Client: An aspartate on a helix, just ahead of a phenylalanine and a proline, marks the site I'm asking about. The target is a bacterial DUF433 domain-containing protein, and the binder is an antibody Fv.

The target sequence is: MIEWNQFIVIDSDIRGGKPCIKGTRITVYDVLEYMAGGMSEPEILADFPSLKPEHLRAVLAFAAQRERRLVMAMPHETAA

The starting design is: VH: EVQLVQSGAEVKKPGSSVKVSCKASGYTFSDYPISWVRQAPGQGLEWMGEIDLLEDQTYYAQKFQGRVTITADESTSTAYMELSSLRSEDTAVYYCARFGFRRNYADNYWGQGTLVTVSS VL: NFMLTQPHSVSESPGKTVTISCTRSSGSIGWGPVQWYQQRPGSAPTTVIYRNRNRPSGVPDRFSGSIDSSSNSASLTISGLKTEDEADYYCQSYDIDSKSWVFGGGTKLTVL

Folding the sequences together gives this model.
């Protein structure tokens, strides 16, 4: 989405084309796994000092939009 | 198993430089930062700086800014710390360590230490 | 920017409990996760607590960490002291403003 694309880049030469935070090799999925593993925002920012809170929000926004696009793109005719 | 193996002890004259190596094995080298910590005889631990290849960043303690250079060579899984303009008070054991609060690693991995002696 | 102040030494008998404090000089202790390291003579340090209260694999549960916001400090508590616990202990936290790690001055634990 427009807001997260200020912070997240997809480059085929970086991490196999996984979405990464701009200027780093940190993937959106790395951050999501840290959060799911129970790391708080201060703990993540201490582990990645170059990151700011807006990067973490961008990760969440990217993930939320990707889920909506995946659902919208599926052929889900309601005839079933 | 994770291992950090450092280069051997060094004796240096004041005004020279030293470069200590830290070869990592047992994990994907670029996934975790490598820090450098020194300990003068009878003294506490002093963080010098670190390199984080995931962030594409190198961080330095202000005390060492301008004298320390931390680098890494991914092809050999080796980090380096170079300290210039050595003085006698730089005599210490220099450790590399893997700091990071990544979900399945604590900072349990320290190198064995490298004694650097600076004497005239 | 901030300092972490530890007592210089503590001592206690085997089987007893000791608490080592780590007081942050400015800002909040809660702003950065606290680690604790054990260093035996002649050896490299090892981690006994990370992110305030978590134990790495292999660290016995008699080691525990806590945070006290009111005193702006972290604590390492070792219960059921054993002679093998005799070591130097260092706390560590992160300074986001200077983008650097900070160690406490260290505490020598003697088990008598």
């Amino acid at each position: 989405m427009i807001e997260w694309n200020q912070f997240i880049v997809i480059d085929s030469d970086i991490r196999g084309g996984k979405p990464c935070i701009k200027g780093t090799r940190i993937t959106v999925y790395d951050v999501l796994e840290y959060m799911a593993g129970g790391m708080s925002e201060p703990e993540i920012l201490a582990d990645f000092p170059s990151l700011k809170p807006e990067h973490l929000r961008a990760v969440l926004a990217f993930a939320a939009q990707r889920e909506r696009r995946l659902v919208m793109a599926m052929p889900h005719e309601t005839a079933a | 198993e994770v291992q950090l193996v450092q280069s051997g002890a060094e004796v240096k004259k004041p005004g020279s430089s030293v470069k200590v190596s830290c070869k990592a094995s047992g994990y994907t080298f670029s996934d975790y930062p490598i820090s450098w910590v020194r300990q003068a005889p009878g003294q506490g631990l002093e963080w010098m700086g670190e390199i984080d290849l995931l962030e594409d960043q190198t961080y330095y303690a202000q005390k060492f800014q301008g004298r320390v250079t931390i680098t890494a060579d991914e092809s050999t899984s080796t980090a380096y710390m170079e300290l210039s303009s050595l003085r006698s008070e730089d005599t210490a054991v220099y450790y590399c360590a893997r700091f990071g609060f990544r979900r399945n690693y604590a900072d349990n991995y320290w190198g064995q230490g490298t004694l650097v002696t600076v004497s005239s | 920017n901030f300092m972490l102040t530890q007592p210089h030494s503590v001592s206690e008998s085997p089987g007893k409990t000791v608490t080592i404090s780590c007081t942050r000089s400015s800002g909040s202790i809660g702003w950065g996760p606290v680690q604790w390291y054990q260093q035996r003579p002649g050896s490299a340090p090892t981690t006994v607590i990370y992110r305030n209260r978590n134990r790495p694999s292999g660290v016995p549960d008699r080691f525990s960490g806590s945070i006290d916001s009111s005193s702006n400090s972290a604590s390492l508590t070792i219960s059921g002291l054993k002679t093998e616990d005799e070591a130097d202990y260092y706390c560590q936290s992160y300074d986001i403003d200077s983008k650097s790690w900070v160690f406490g001055g260290g505490t020598k634990l003697t088990v008598l």

Consultant: All structures and outcomes here are computed, so each ranking reflects how a predicted interface is rated, with no laboratory measurement behind it. Numbering runs sequentially along each chain, without an antibody scheme. Binder residues are marked heavy or light, and the rest are the target's. Each trial is compared with the parent, the best design so far.

Client: How does heavy Glu55Asp, in CDR-H2, fare?

Consultant: The starting design has no reliable placement on the target, so the glutamate's partners are unknown. The variant ranks about the same, and the parent stays. The edit shortens the side chain and keeps its charge, and the pose remains uncertain.

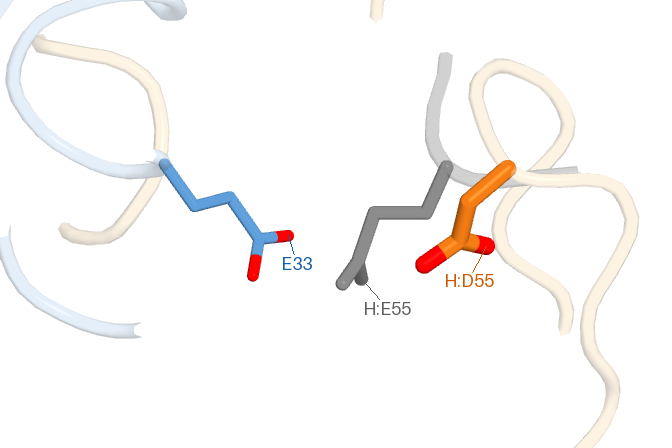
Heavy Glu55Asp is shown with the old side chain in gray, the new one in orange and target Glu33 in blue. Only one of the repeated predictions is pictured each time, with dashes for its possible hydrogen bonds; the text counts only contacts that most of the models share.

Client: What about heavy Arg102Val, in CDR-H3?

Consultant: The arginine's contacts can't be assigned either. Valine ranks worse. A long, charged side chain becomes a short, nonpolar one, but no dependable pose shows why that matters.

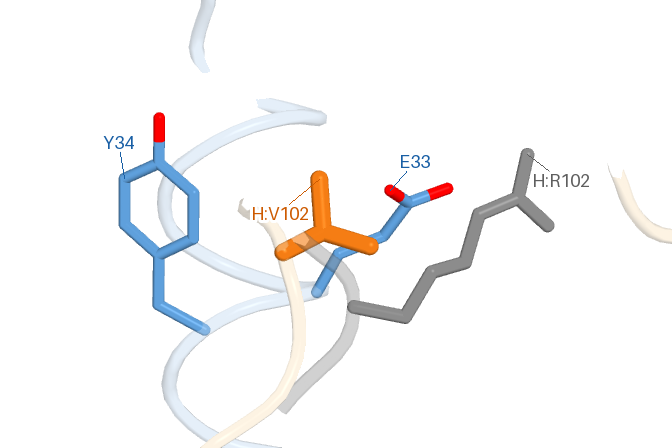
Heavy Arg102Val is overlaid with target Glu33 and Tyr34.

Client: And its neighbor, heavy Arg103Leu?

Consultant: This arginine also has no assignable partner. The design ranks lower, so the edit is dropped. The leucine's placement is too uncertain to suggest a reason.

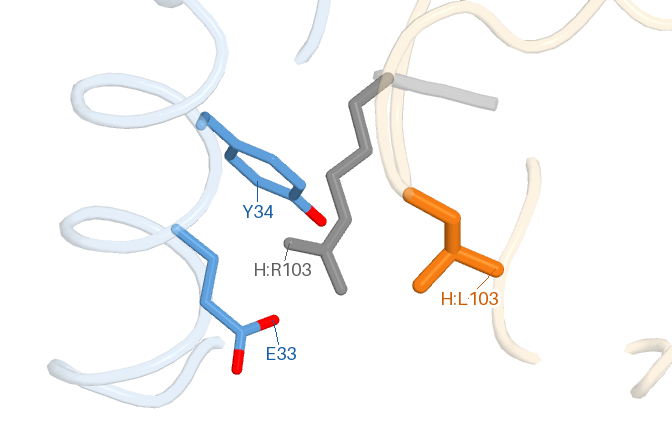
Heavy Arg103Leu appears with target Glu33 and Tyr34.

Client: What does heavy Glu55Leu do?

Consultant: It replaces the same unplaced glutamate, and it ranks worse. There are no trustworthy contacts to read, though the tolerance for aspartate hints that this position prefers an acidic or polar group.

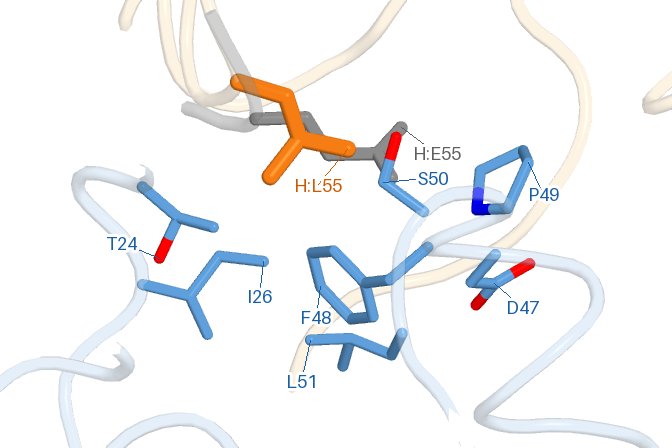
Heavy Glu55Leu is drawn with target residues including Thr24, Phe48 and Ser50.

Client: How about a polar side chain in CDR-H3, with heavy Arg102Asn?

Consultant: With the arginine's partners still unresolved, asparagine ranks below the parent. Its pose is equally doubtful, but polarity alone seems not to substitute for arginine. The starting design remains the parent.

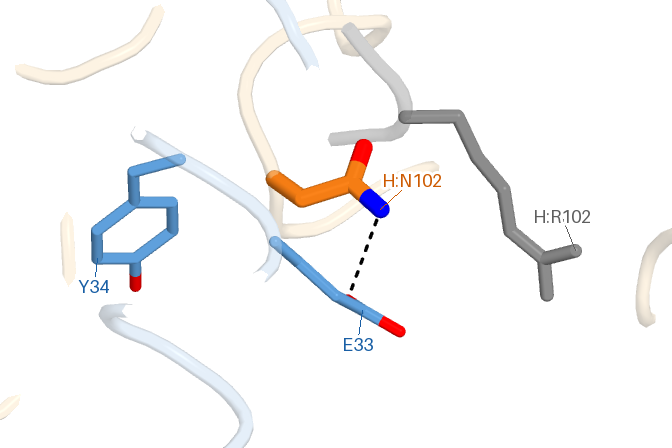
Heavy Arg102Asn is overlaid with target Glu33 and Tyr34.

Client: What happens with light Gly32Leu, in CDR-L1?

Consultant: Glycine has no side chain, and no contacts can be assigned to it. Leucine ranks far better, and this design becomes the parent. The complex now has a credible pose, with the leucine against Pro42, Glu43 and Ala46 on the target helix. It probably anchors the loop by covering their nonpolar atoms, and replacing a flexible glycine may also steady the backbone.

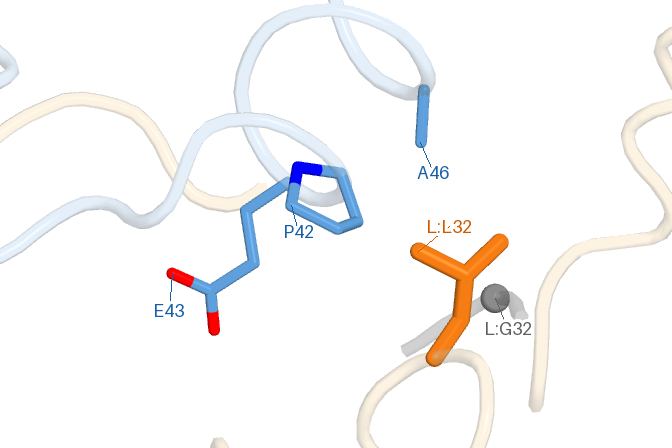
Light Gly32Leu appears with target Pro42, Glu43 and Ala46.

Client: And next door, light Pro33Lys?

Consultant: The proline rests against Glu43. Lysine ranks lower and is not kept. It only grazes Glu43, forming no salt bridge despite the opposite charges. The ring's fit and rigidity likely count for more here than a positive charge.

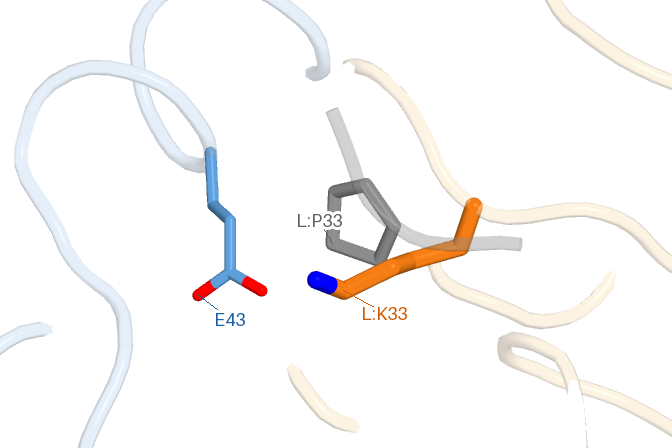
Light Pro33Lys is shown with target Glu43.

Client: What of the reverse swap in CDR-L3, light Lys99Pro?

Consultant: The lysine lies against Pro49. This variant ranks far worse, so lysine stays. The new proline still meets Pro49, and light Tyr94 even gains a hydrogen bond to the backbone of Ala46, so the contacts don't explain the drop. Proline may constrain the loop unfavorably.

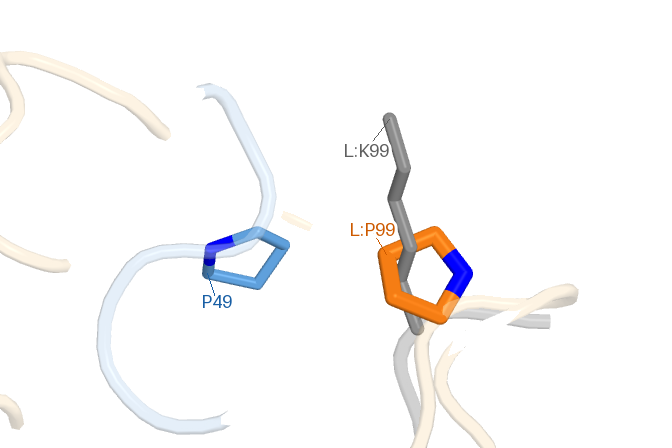
Light Lys99Pro is shown with target Pro49.

Client: Where does heavy Phe101Ile, in CDR-H3, land?

Consultant: The phenylalanine spans Glu43, Ala46 and Asp47, the aspartate you mention, and its backbone hydrogen-bonds to Asp47. Isoleucine ranks worse than the parent. The backbone bond survives, but the side chain packs only against Glu43, while light Tyr94 picks up Pro49. A smaller, branched group apparently cannot cover the helix as the ring does.

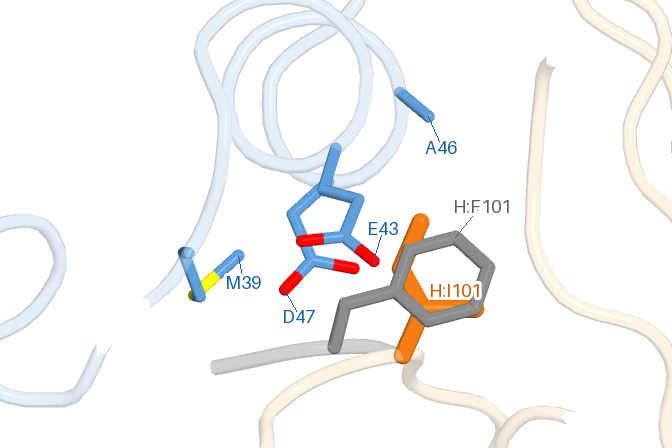
Heavy Phe101Ile appears with target Met39, Glu43, Ala46 and Asp47.

Client: And heavy Arg102Ile?

Consultant: In this parent, the arginine lies along Tyr34, Met39 and Phe48. It forms a salt bridge with Asp47, hydrogen-bonds to that residue's backbone, and bonds to it through its own backbone too. The edit ranks far lower and is dropped. Isoleucine touches Tyr34, Asp47 and Phe48 and keeps the bond from its own backbone, but loses the other polar links and Met39. Arginine probably suits this spot by combining a long, nonpolar stem with a charged tip, which valine and asparagine also fail to offer.

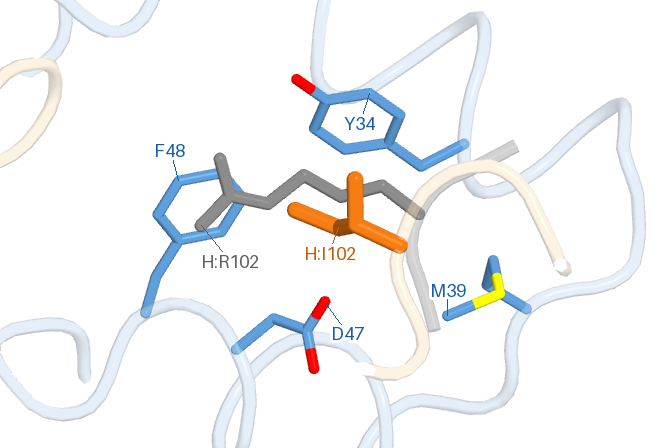
Heavy Arg102Ile is drawn with target Tyr34, Met39, Asp47 and Phe48.

Client: What comes of light Ile96Tyr, in CDR-L3?

Consultant: The isoleucine makes no consistent contact with the target. Tyrosine ranks higher and is carried forward. It reaches Leu45 and Ala46, and heavy Glu55 gains packing against Ser50. The longer side chain likely bridges a gap to the helix's nonpolar surface.

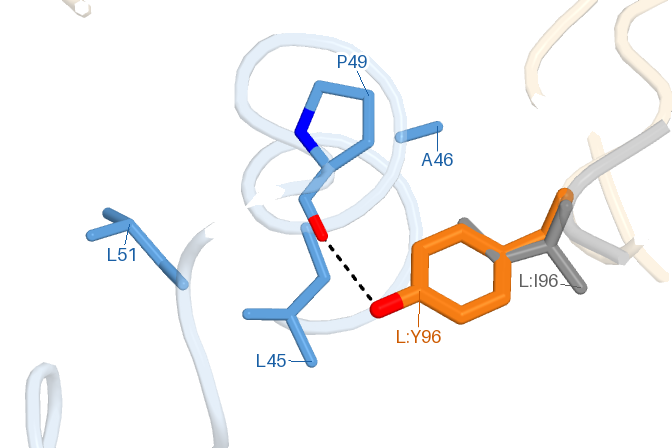
Light Ile96Tyr appears with target Leu45, Ala46, Pro49 and Leu51.

Client: How does heavy Glu55Leu fare on this parent?

Consultant: Here the glutamate touches Phe48 and Ser50, with hydrogen bonds to both the side chain and the backbone of Ser50. Leucine again ranks worse, and glutamate stays. The leucine contacts Thr24 and Ser50, and heavy Leu54 gains Ile26, but the hydrogen bonds disappear. Extra packing seems not to repay their loss. Aspartate can also accept hydrogen bonds, which fits its earlier tie.

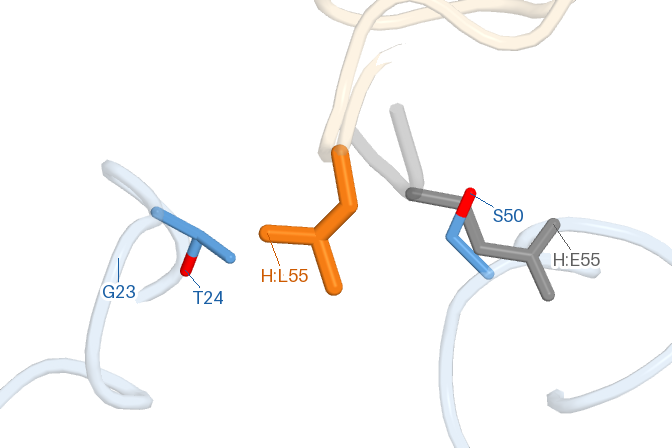
Heavy Glu55Leu is overlaid with target Gly23, Thr24 and Ser50.

Client: What about light Arg51Lys, in CDR-L2?

Consultant: The arginine forms a salt bridge with Glu43. The ranking is essentially unchanged, so the parent keeps arginine. Lysine makes the same bridge, suggesting that positive charge matters more here than the group carrying it.

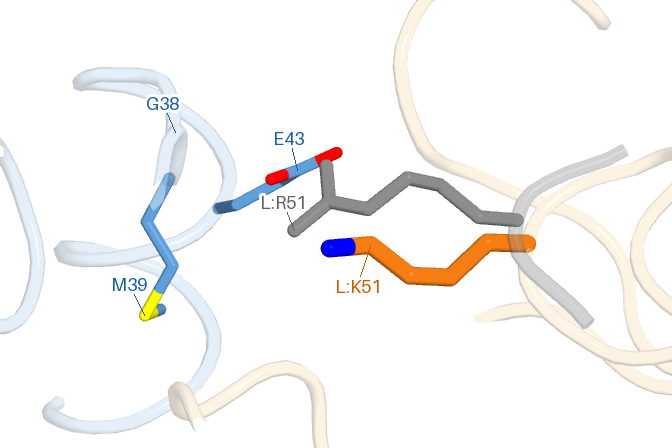
Light Arg51Lys is shown with target Gly38, Met39 and Glu43.

Client: And heavy Phe101Asn?

Consultant: The ring still covers Glu43, Ala46 and Asp47, with the backbone bonded to Asp47. With asparagine the design ranks lower, and the parent stands. The new residue merely brushes Met39 and Asp47. Elsewhere, heavy Arg103 gains a salt bridge with Glu33, light Tyr94 meets Pro49, and light Lys99 bonds to the Pro49 backbone. Heavy Glu55 loses its packing against Ser50, as does heavy Arg102 against Met39. Taken with the isoleucine result, this points to a need for a broad ring over the helix.

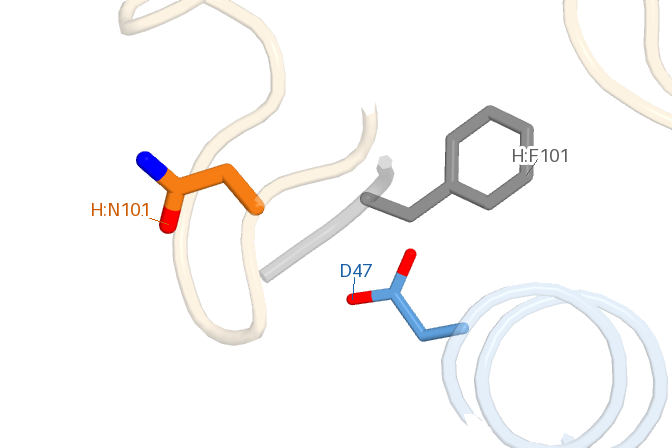
Heavy Phe101Asn is overlaid with target Asp47.

Client: What does heavy Asp52Asn, in CDR-H2, do?

Consultant: The binder's aspartate makes only glancing contact with Asp47 and Phe48. Asparagine ranks better and joins the parent. It hydrogen-bonds to the backbone of Asp47. Heavy Glu74, in the framework, also gains a salt bridge with Arg25, and heavy Arg102 a hydrogen bond to Tyr34, while heavy Glu55 loses its packing against Ser50. The amide probably helps by supplying a hydrogen bond donor and removing a negative charge near Asp47.

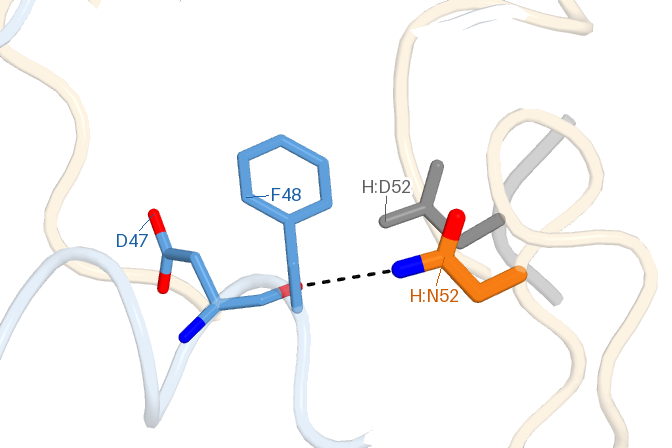
Heavy Asp52Asn appears with target Asp47 and Phe48.

Client: How about heavy Gly100Tyr, in CDR-H3?

Consultant: The glycine scarcely reaches Asp47. Tyrosine ranks far worse and is not kept. It finds no stable contact of its own, heavy Phe101 loses Glu43 and Ala46, and the bridge from heavy Glu74 to Arg25 breaks, although light Arg51 gains a hydrogen bond to the Gly38 backbone. The bulk likely displaces the loop, or the loop may need glycine's backbone freedom.

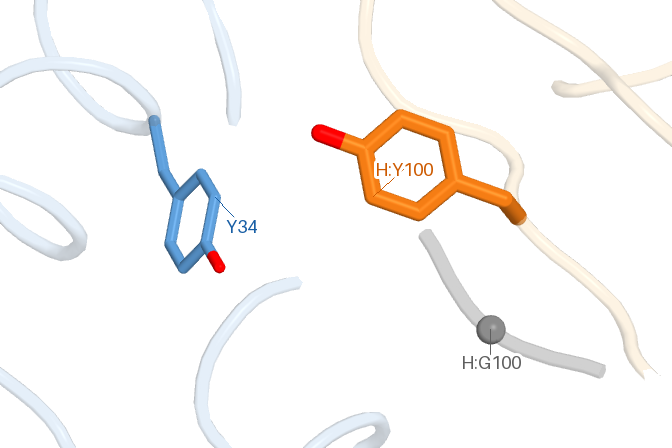
Heavy Gly100Tyr is overlaid with target Tyr34.

Client: Which design ranks highest overall?

Consultant: The one carrying light Gly32Leu, light Ile96Tyr and heavy Asp52Asn. It ranks far better than the start and its interface is predicted with confidence, though whether it really binds is unknown.

Its sequence is: VH: EVQLVQSGAEVKKPGSSVKVSCKASGYTFSDYPISWVRQAPGQGLEWMGEINLLEDQTYYAQKFQGRVTITADESTSTAYMELSSLRSEDTAVYYCARFGFRRNYADNYWGQGTLVTVSS VL: NFMLTQPHSVSESPGKTVTISCTRSSGSIGWLPVQWYQQRPGSAPTTVIYRNRNRPSGVPDRFSGSIDSSSNSASLTISGLKTEDEADYYCQSYDYDSKSWVFGGGTKLTVL

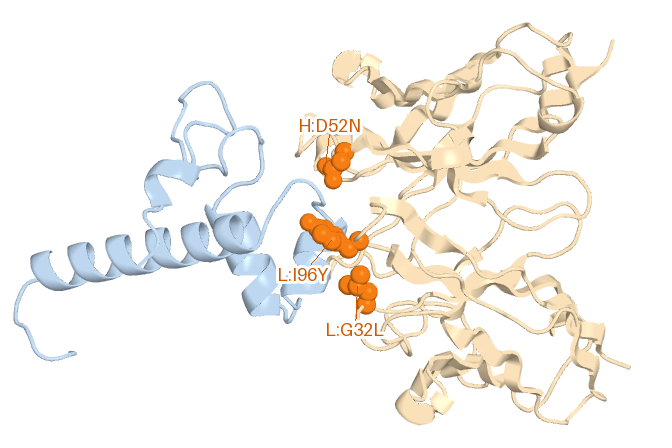
The whole complex shows the target in pale blue and the binder in pale orange, with side chains that differ from the start as orange spheres.

Client: So what does this target want from a binder?

Consultant: The predictions favor surrounding Asp47 with complementary groups. Heavy Arg102 supplies a positive charge while lying along Tyr34, Met39 and Phe48, heavy Phe101 lays an aromatic ring over the helix, and heavy Asn52 offers a neutral hydrogen bond donor.

They also favor sizable side chains over the nonpolar patch at Pro42, Leu45 and Ala46. Light Leu32 brings the largest gain. Light Tyr96 extends the coverage, and in the top design it contacts Leu45 and Pro49 and hydrogen-bonds to the backbones of Pro49 and Leu51. At the edges, the preference is for an acidic residue at heavy position 55, facing Ser50, and either arginine or lysine at light position 51, facing Glu43.

The rankings argue against bulk at heavy Gly100, smaller side chains at heavy Phe101, uncharged replacements for heavy Arg102, and leucine at heavy Glu55 or heavy Arg103. They favor keeping proline at light position 33 and avoiding it at light position 99. Added size appears to pay when it reaches uncovered target surface without disturbing the contacts beside it.